Let's begin on the surface this antibody Fv came to cover: the N-terminal strand of a SpoIIAA family protein from Shewanella, with a neighbouring strand, a helical stretch and the surrounding loops.

Our target: MITLTPQGNTLSVAGRLDAAVVKQLWPEVATLVPADTSCLDLRQLSYSDSAGVAFLLELWQRAHSRGQSITLMSPSPQLGKLIALYDLEAFFVEEA

Our starting binder: VH: QITLKESGPTLVKPTQTLTLTCTFSGFSLSNRYVQASWIRQPPGKALEWLASILLEYLKNYNPSLKSRLTVTKDTSKNQVVLTMTNMDPVDTATYYCARIENMTFDYWGQGTLVTVSS VL: DIQMTQSPSSLSTSVGDRVTITCRASQDISSELAWYQQKPGKAPKLLIYDASSLQSGVASRFSGSGSGTDFTFTISSLQPEDVATYFCQQYYDDPFTFGQGTKLEIK

Predicted starting complex, target first:
């Protein structure tokens, strides 16, 4: 399961993001991130697979294509392993 | 101020289908980030999560009950509806709706007791 | 399913006393645990999330700690209005599961 919680210009993503959840979210992919969002907070995203990481990058890419700058913040240790495996560090910001 | 209220029958016969409605006030379900859940509490027992719905195509069900449950969201009426088929006396419980946010239940309805009896 | 075991099942103590309730998960759930207060005939109220974070509007005498499998909920100084049943919830994995609760009473 996943929850999405907007607070100011941050969208908090919590729970587990796998291929099944991505398939369910895909019809909304173009509009899932609010227009005033500048940060996706990932600290409560406890699990992701490769489909989940690809989905996060798709959200980033679609926002950038419409001139919206967003930051993928605070990936969990589990997500960090996938980020390192696929050399995706440039897309994510660590919260010390 | 956000409030949730459950409505539906209080007495159901075995094998019948239960339909419960949760009405949101003070907040709009057309907000696509509002996720609702159904949770029940049998008398003297622990709470049991039943279902959650964010979008019409993003729903989650308790696996032990999945074949009997349907949850829908009617944004025009600001309502979430639970349908549970083939009711049995063991399903006697107080049924709550709640808003789920950051994986926890921060607003709850008052609950409605549903008794399943002949 | 992840089983949540609470102890004690009931507790009777005096106003001003420190109250401690524990919750044990059947597997490692990291810190993905919440605590609720439920008064008779009322809906539950969220007090604590992420094992130790206080929900907005909740009195500072309530606190939580722990990670992994062992979690503790504390009331630093019991007040008369704290008479209720308290229970934990894990949200690490589906289905969400709850402890059976601890009934707190005043002597």
């Amino acid at each position: 399961m996943i929850t999405l919680t907007p607070q100011g210009n941050t969208l908090s993503v919590a729970g587990r993001l796998d291929a099944a959840v991505v398939k369910q979210l895909w019809p909304e992919v173009a509009t899932l991130v609010p227009a005033d969002t500048s940060c996706l907070d990932l600290r409560q995203l406890s699990y992701s697979d490769s489909a989940g990481v690809a989905f996060l990058l798709e959200l980033w890419q679609r926002a950038h294509s419409r001139g919206q700058s967003i930051t993928l913040m605070s990936p969990s240790p589990q997500l960090g392993k996938l980020i390192a495996l696929y050399d995706l560090e440039a897309f994510f910001v660590e919260e010390a | 101020q956000i409030t949730l209220k459950e409505s539906g029958p209080t007495l159901v016969k075995p094998t019948q289908t239960l339909t419960l409605t949760c009405t949101f006030s003070g907040f709009s379900l057309s907000n696509r980030y509002v996720q609702a859940s159904w949770i029940r509490q049998p008398p003297g027992k622990a709470l049991e999560w039943l279902a959650s719905i964010l979008l019409e195509y993003l729903k989650n069900y308790n696996p032990s009950l999945k074949s009997r449950l349907t949850v829908t969201k009617d944004t025009s009426k600001n309502q979430v509806v639970l349908t549970m088929t083939n009711m049995d006396p063991v399903d006697t419980a107080t049924y709550y709706c709640a808003r789920i946010e950051n994986m926890t239940f921060d607003y709850w309805g008052q609950g409605t007791l549903v008794t399943v009896s002949s | 399913d992840i089983q949540m075991t609470q102890s004690p099942s009931s507790l009777s103590t005096s106003v001003g006393d420190r109250v401690t309730i524990t919750c044990r998960a059947s597997q490692d759930i990291s810190s993905e645990l919440a605590w609720y207060q439920q008064k008779p005939g009322k809906a539950p109220k969220l007090l604590i999330y992420d094992a130790s974070s206080l929900q907005s509007g909740v009195a500072s005498r309530f606190s939580g700690s722990g990670s992994g499998t062992d979690f503790t909920f504390t009331i630093s100084s019991l007040q008369p209005e704290d008479v209720a049943t308290y229970f934990c919830q894990q949200y690490y994995d589906d289905p969400f599961t709850f402890g059976q609760g601890t009934k707190l009473e005043i002597k």

Numbering runs sequentially along each chain. Every structure and outcome you'll hear about was computed, and none was measured. Each candidate was built on the best design so far, the incumbent, and compared with it.

## Candidate 1: both CDR3 loops

We started without a reliable pose, so heavy-chain Glu101 to Ala, light-chain Asp93 to Tyr and light-chain Phe96 to Arg replaced residues whose contacts were unknown. When introduced together, they impaired predicted binding. The pose remained uncertain, so I can't tell you why.

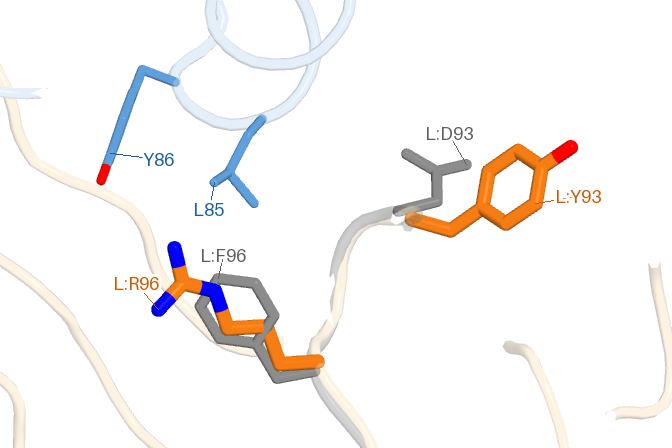
Light-chain Phe96 to Arg and Asp93 to Tyr near target Leu85 and Tyr86, with the old binder laid onto the new pose (old side chains gray, new orange, target blue). Throughout, dashed lines are the polar contacts of just the one model drawn; the discussion ignores those that don't recur across predictions.

## Candidate 2: CDR-H1 and CDR-L3

Heavy-chain Tyr33 to Arg came with light-chain Asp94 to Thr, again without known contacts. Once both were in the sequence, computed affinity was lower. No dependable pose emerged to explain it.

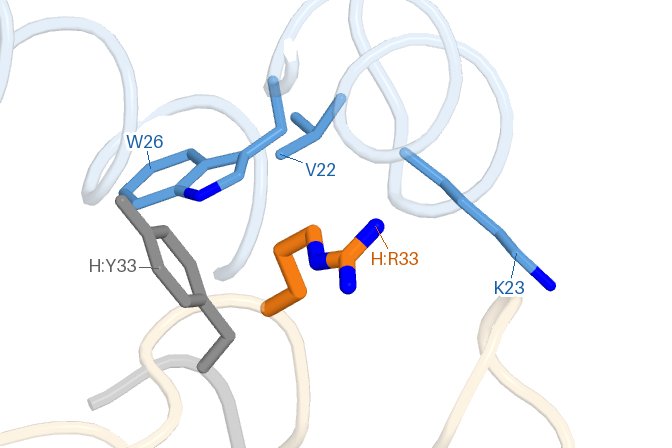
Heavy-chain Tyr33 to Arg near target Val22, Lys23 and Trp26, with the old binder laid onto the new pose.

## Candidate 3: heavy-chain 57

Next came heavy-chain Tyr57 to His, replacing a ring we couldn't place on the target. This mutant was expected to bind far more avidly, and became the incumbent. Now there was a credible pose, with the histidine against target Pro27 and Glu28. Perhaps the smaller, polar ring suited that acidic spot on the helix.

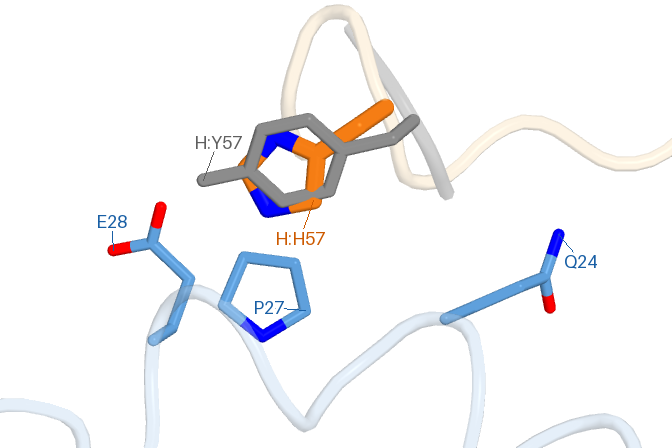
Heavy-chain Tyr57 to His beside target Gln24, Pro27 and Glu28.

## Candidate 4: heavy-chain 35

Heavy-chain Gln35 to Leu replaced an amide that hydrogen-bonded to the backbone of target Ile2. The computed verdict: a severely impaired binder. The pose became uncertain again. Leucine's side chain cannot make that bond, which may have helped position the strand.

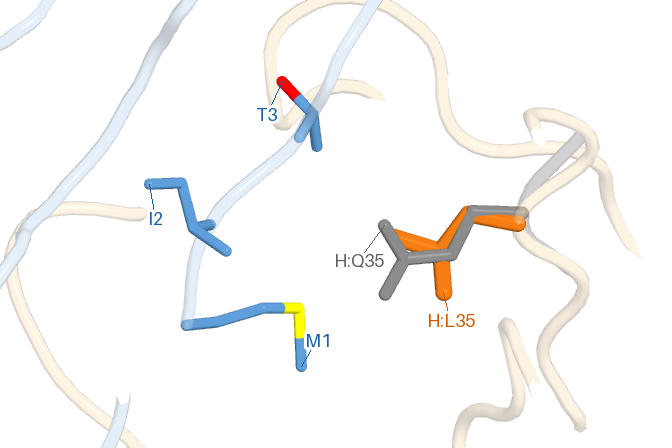
Heavy-chain Gln35 to Leu beside target Met1, Ile2 and Thr3.

## Candidate 5: three loops

Heavy-chain Glu101 to Leu joined light-chain Asp50 to Gly and Phe96 to Leu. The old residues, respectively, lay against target Thr5, grazed Gln44 and rested on Met1. Introduced together, the edits improved predicted binding, and all were carried forward.

Both leucines kept those contacts, the glycine had no steady partner, and light-chain Glu32 lost its hydrogen bond to target Ser46. Nothing there explained the gain.

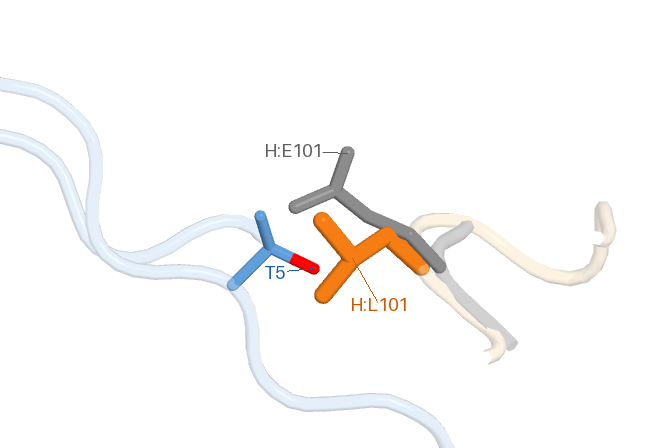
Heavy-chain Glu101 to Leu beside target Thr5.

## Candidate 6: light-chain 52

Light-chain Ser52 to Thr changed a residue with no lasting target contact. With threonine in place, modelled affinity was essentially unchanged, and the incumbent stayed. Threonine found no partner either, presumably lying outside the interface.

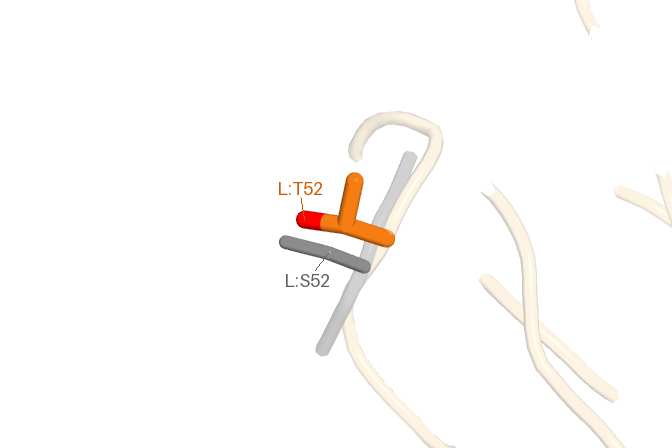
Light-chain Ser52 to Thr, with no target residue near enough to draw.

## Candidate 7: heavy-chain 102

Now consider heavy-chain Asn102 to Thr. The asparagine hydrogen-bonded to target Thr5 and Ser12, touched Thr5 and Gln44, and bonded through its backbone to Thr3. The mutant was expected to bind less avidly than the incumbent.

Threonine kept only the backbone bond and the Gln44 contact. Light-chain Glu32 regained its bond to target Ser46, while heavy-chain Ile100 left target Met1. The shorter, branched side chain probably couldn't reach the amide's partners.

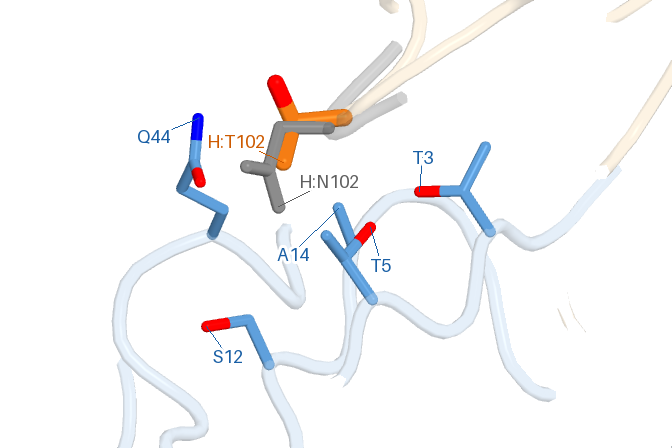
Heavy-chain Asn102 to Thr among target Thr3, Thr5, Ser12 and Gln44.

## Candidate 8: heavy-chain 101

Heavy-chain Leu101 to Glu restored the starting residue where leucine lay against target Thr5. The predicted verdict: an improved binder, and our new incumbent.

Glutamate made the same contact, leaving the reason unclear. But notice the implication: candidate 5's gain apparently came from one or both of its light-chain edits.

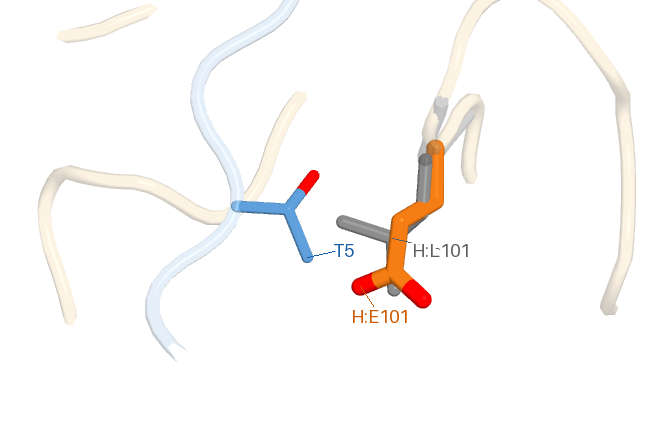
Heavy-chain Leu101 to Glu beside target Thr5.

## Candidate 9: two tyrosines

Heavy-chain Tyr33 to Ser came with light-chain Tyr49 to Arg. The first tyrosine nestled among target Leu4, Pro6, Leu11 and Pro34 and hydrogen-bonded to Leu32's backbone; the second, in the framework, brushed target Gln44. Once both edits were in, predicted affinity was far lower.

Serine reached only Pro6, and arginine held nothing steadily. Hydrogen bonds from heavy-chain Arg32 to target Thr31 and light-chain Tyr92 to target Arg16 also vanished. Uncovering the hydrophobic patch was a likely cost, though neither edit was tested alone.

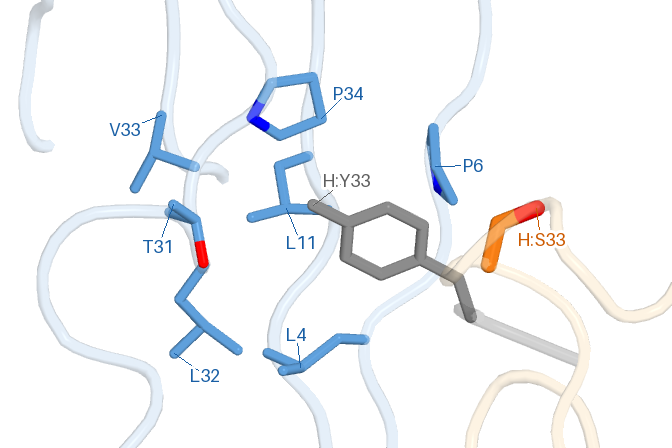
Heavy-chain Tyr33 to Ser among target Leu4, Pro6, Leu11 and Pro34.

## Candidate 10: heavy-chain 60

Heavy-chain Asn60 to Gln lengthened an amide resting on target Met1. The mutant was expected to bind much like the incumbent, and wasn't kept. Glutamine preserved the contact, probably explaining the tie, although heavy-chain Glu56 added a backbone hydrogen bond to target Glu28.

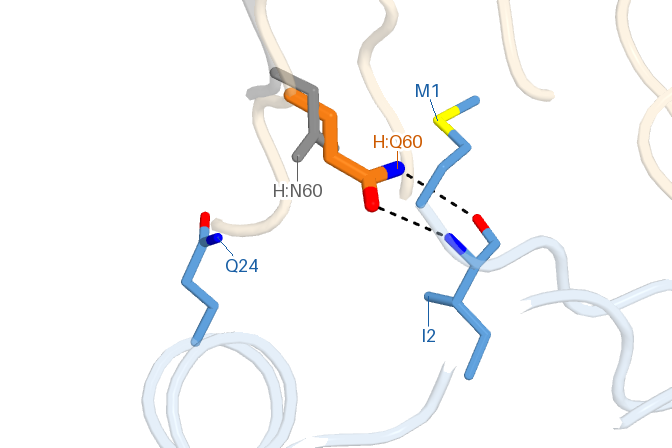
Heavy-chain Asn60 to Gln near target Met1, Ile2 and Gln24.

## Candidate 11: CDR-H1 and CDR-H3

Heavy-chain Gln35 to Asp and Glu101 to Leu revisited the bond to target Ile2's backbone and the contact with Thr5. The modelled verdict: a greatly impaired binder.

Leucine still met Thr5, but aspartate only grazed target Thr3. Heavy-chain Leu54 gained target Met1, while other heavy-chain contacts with target Leu11, Gln24 and Glu28 disappeared. Leucine alone had carried a smaller penalty, so I suspect aspartate contributed, being shorter than glutamine and unable to donate a hydrogen bond.

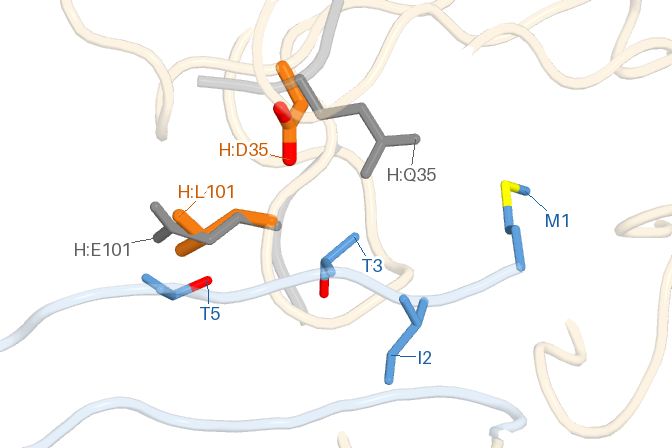
Heavy-chain Gln35 to Asp and Glu101 to Leu along target Met1, Ile2, Thr3 and Thr5.

## Candidate 12: CDR-H1 and CDR-H2

Heavy-chain Tyr33 to Val and Glu56 to Tyr replaced the ring on the hydrophobic patch and a glutamate skimming target Glu28. With both in the sequence, computed affinity was much lower. No trustworthy pose remained. Valine may have been too small for the patch, but either edit could have been responsible.

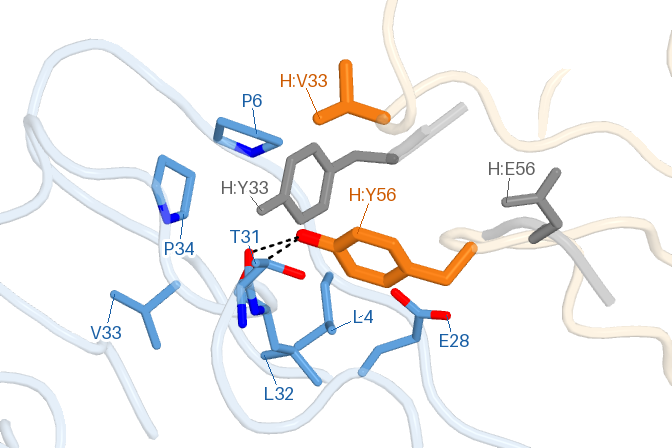
Heavy-chain Tyr33 to Val and Glu56 to Tyr near target Leu4, Pro6, Glu28 and Pro34.

## Candidate 13: heavy-chain 33 and 58

Heavy-chain Tyr33 to Phe, on the same patch, accompanied heavy-chain Leu58 to Met, where leucine touched target Gln24 and Leu25. This mutant was predicted to bind less avidly than the incumbent.

Both replacements kept their packing, but the bond to target Leu32's backbone was gone. That suggested tyrosine's hydroxyl mattered too, although I can't rule out the methionine.

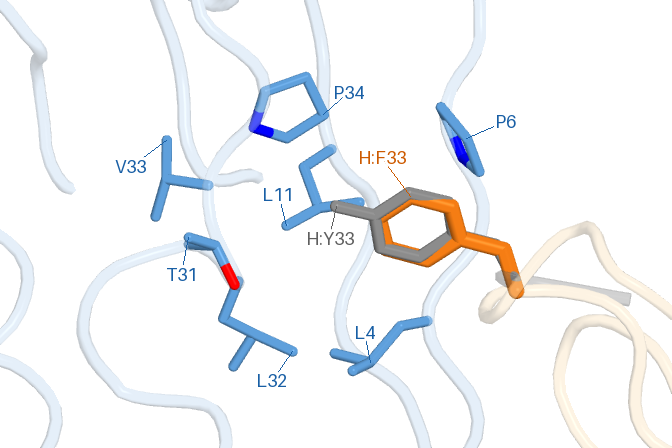
Heavy-chain Tyr33 to Phe among target Leu4, Pro6, Leu11, Leu32 and Pro34.

## Candidate 14: loops and framework

Here we had heavy-chain Leu55 to Trp and Met103 to Phe, plus light-chain Tyr49 to Arg. On the target, leucine touched Glu28 and Leu32, methionine spanned Met1 through Thr3 plus Ala14 and Gly15, and tyrosine brushed Gln44. The computed verdict: a badly impaired binder.

Both new rings kept those partners, tryptophan added target Leu4, and arginine made no stable contact. Heavy-chain Leu58 reached target Ile2, but heavy-chain Gln35 and Ile100 lost their hold on the N-terminal segment. The extra bulk plausibly displaced them.

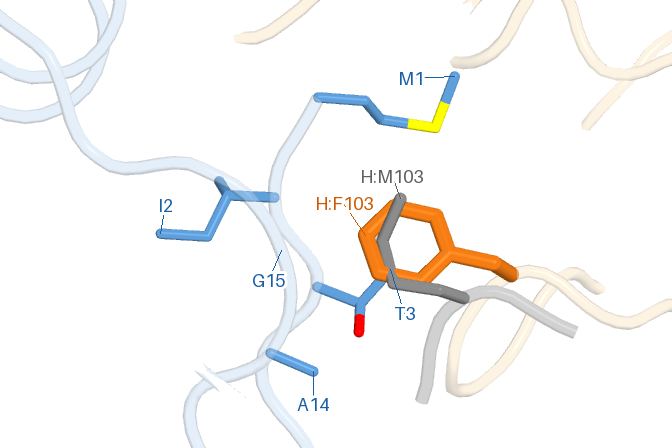
Heavy-chain Met103 to Phe among target Met1, Ile2, Thr3, Ala14 and Gly15.

## Candidate 15: CDR-H3 and CDR-L1

Heavy-chain Ile100 to Leu came with light-chain Glu32 to Tyr. Isoleucine lay against target Met1 and Thr3; glutamate scarcely reached target Ser46. When introduced, the pair improved predicted binding, and both were kept.

Leucine retained its partners. Tyrosine lay across target Gln44 and Ser46 and hydrogen-bonded to Arg43's backbone. Light-chain Tyr91 and the backbone of light-chain Tyr92 gained bonds to target Gln44 and Ser46, respectively. Fuller engagement of that loop seemed the likely reason, though neither edit was isolated.

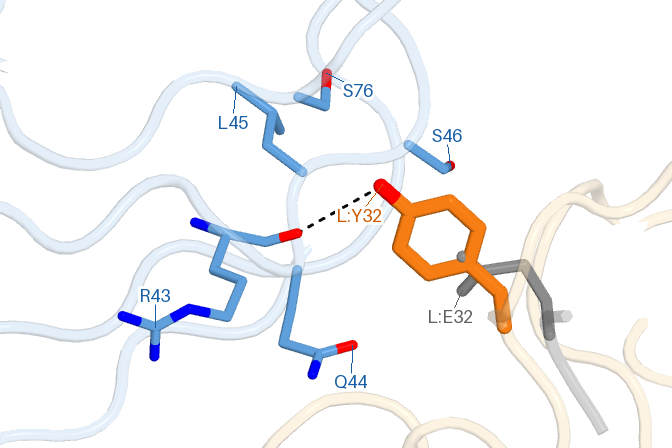
Light-chain Glu32 to Tyr beside target Arg43, Gln44 and Ser46.

## Candidate 16: light-chain 96

Light-chain Leu96 to Val shortened a side chain resting on target Met1. Once valine was in, predicted affinity was about the same, so leucine stayed. Valine only grazed Met1, and heavy-chain His57 slipped off target Pro27. Other residues surrounding Met1 perhaps sufficed.

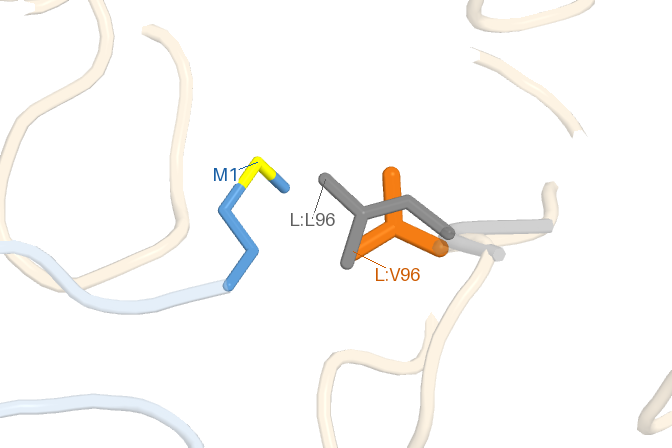
Light-chain Leu96 to Val beside target Met1.

## Candidate 17: heavy-chain 58

Heavy-chain Leu58 to Ser trimmed the side chain against target Gln24 and Leu25. The mutant was expected to bind about as avidly as the incumbent, which stayed. Serine merely brushed both, and heavy-chain His57 lost a hydrogen bond to target Glu28. Apparently those contacts contributed little.

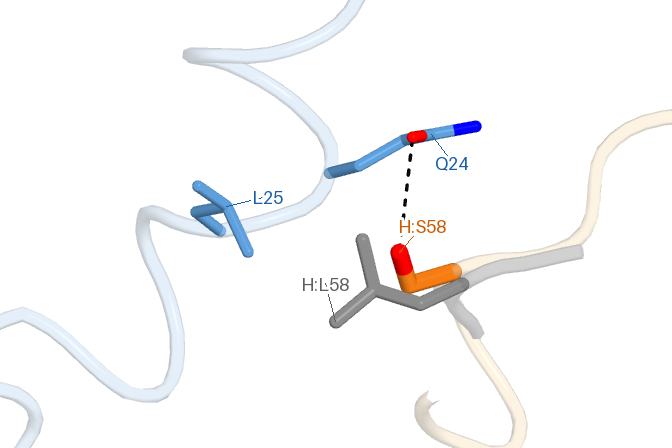
Heavy-chain Leu58 to Ser beside target Gln24 and Leu25.

## What the predictions favored

Candidate 15 was best overall, with a confidently modelled interface and far better predicted binding than the start. It carried heavy-chain Tyr57 to His and Ile100 to Leu, with light-chain Glu32 to Tyr, Asp50 to Gly and Phe96 to Leu.

Its sequence: VH: QITLKESGPTLVKPTQTLTLTCTFSGFSLSNRYVQASWIRQPPGKALEWLASILLEHLKNYNPSLKSRLTVTKDTSKNQVVLTMTNMDPVDTATYYCARLENMTFDYWGQGTLVTVSS VL: DIQMTQSPSSLSTSVGDRVTITCRASQDISSYLAWYQQKPGKAPKLLIYGASSLQSGVASRFSGSGSGTDFTFTISSLQPEDVATYFCQQYYDDPLTFGQGTKLEIK

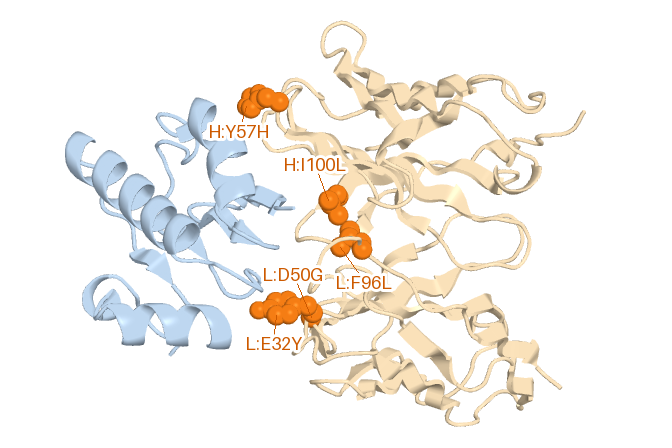
The final complex, target pale blue and binder pale orange, with side chains that differ from the start as orange spheres.

So what did this target want? Along its N-terminal strand, the predictions favored hydrogen-bonding amides at heavy-chain 35 and 102, and glutamate over leucine at 101, alongside nonaromatic hydrophobic side chains at 100 and 103. They favored tyrosine at heavy-chain 33 for the hydrophobic patch, histidine at heavy-chain 57 against the helix, and probably tyrosine at light-chain 32 for the loop around target Gln44. Salt bridges from heavy-chain Arg32 to target Glu28 and light-chain Asp93 to target Arg16 also featured, though neither was tested alone.

Light-chain 52 and 96 and heavy-chain 58 and 60 allowed some latitude. The predictions argued against replacing those two amides and, more tentatively because the edits came in groups, against shrinking heavy-chain Tyr33, putting bulky rings at heavy-chain 55 and 103, or placing arginine at light-chain 49.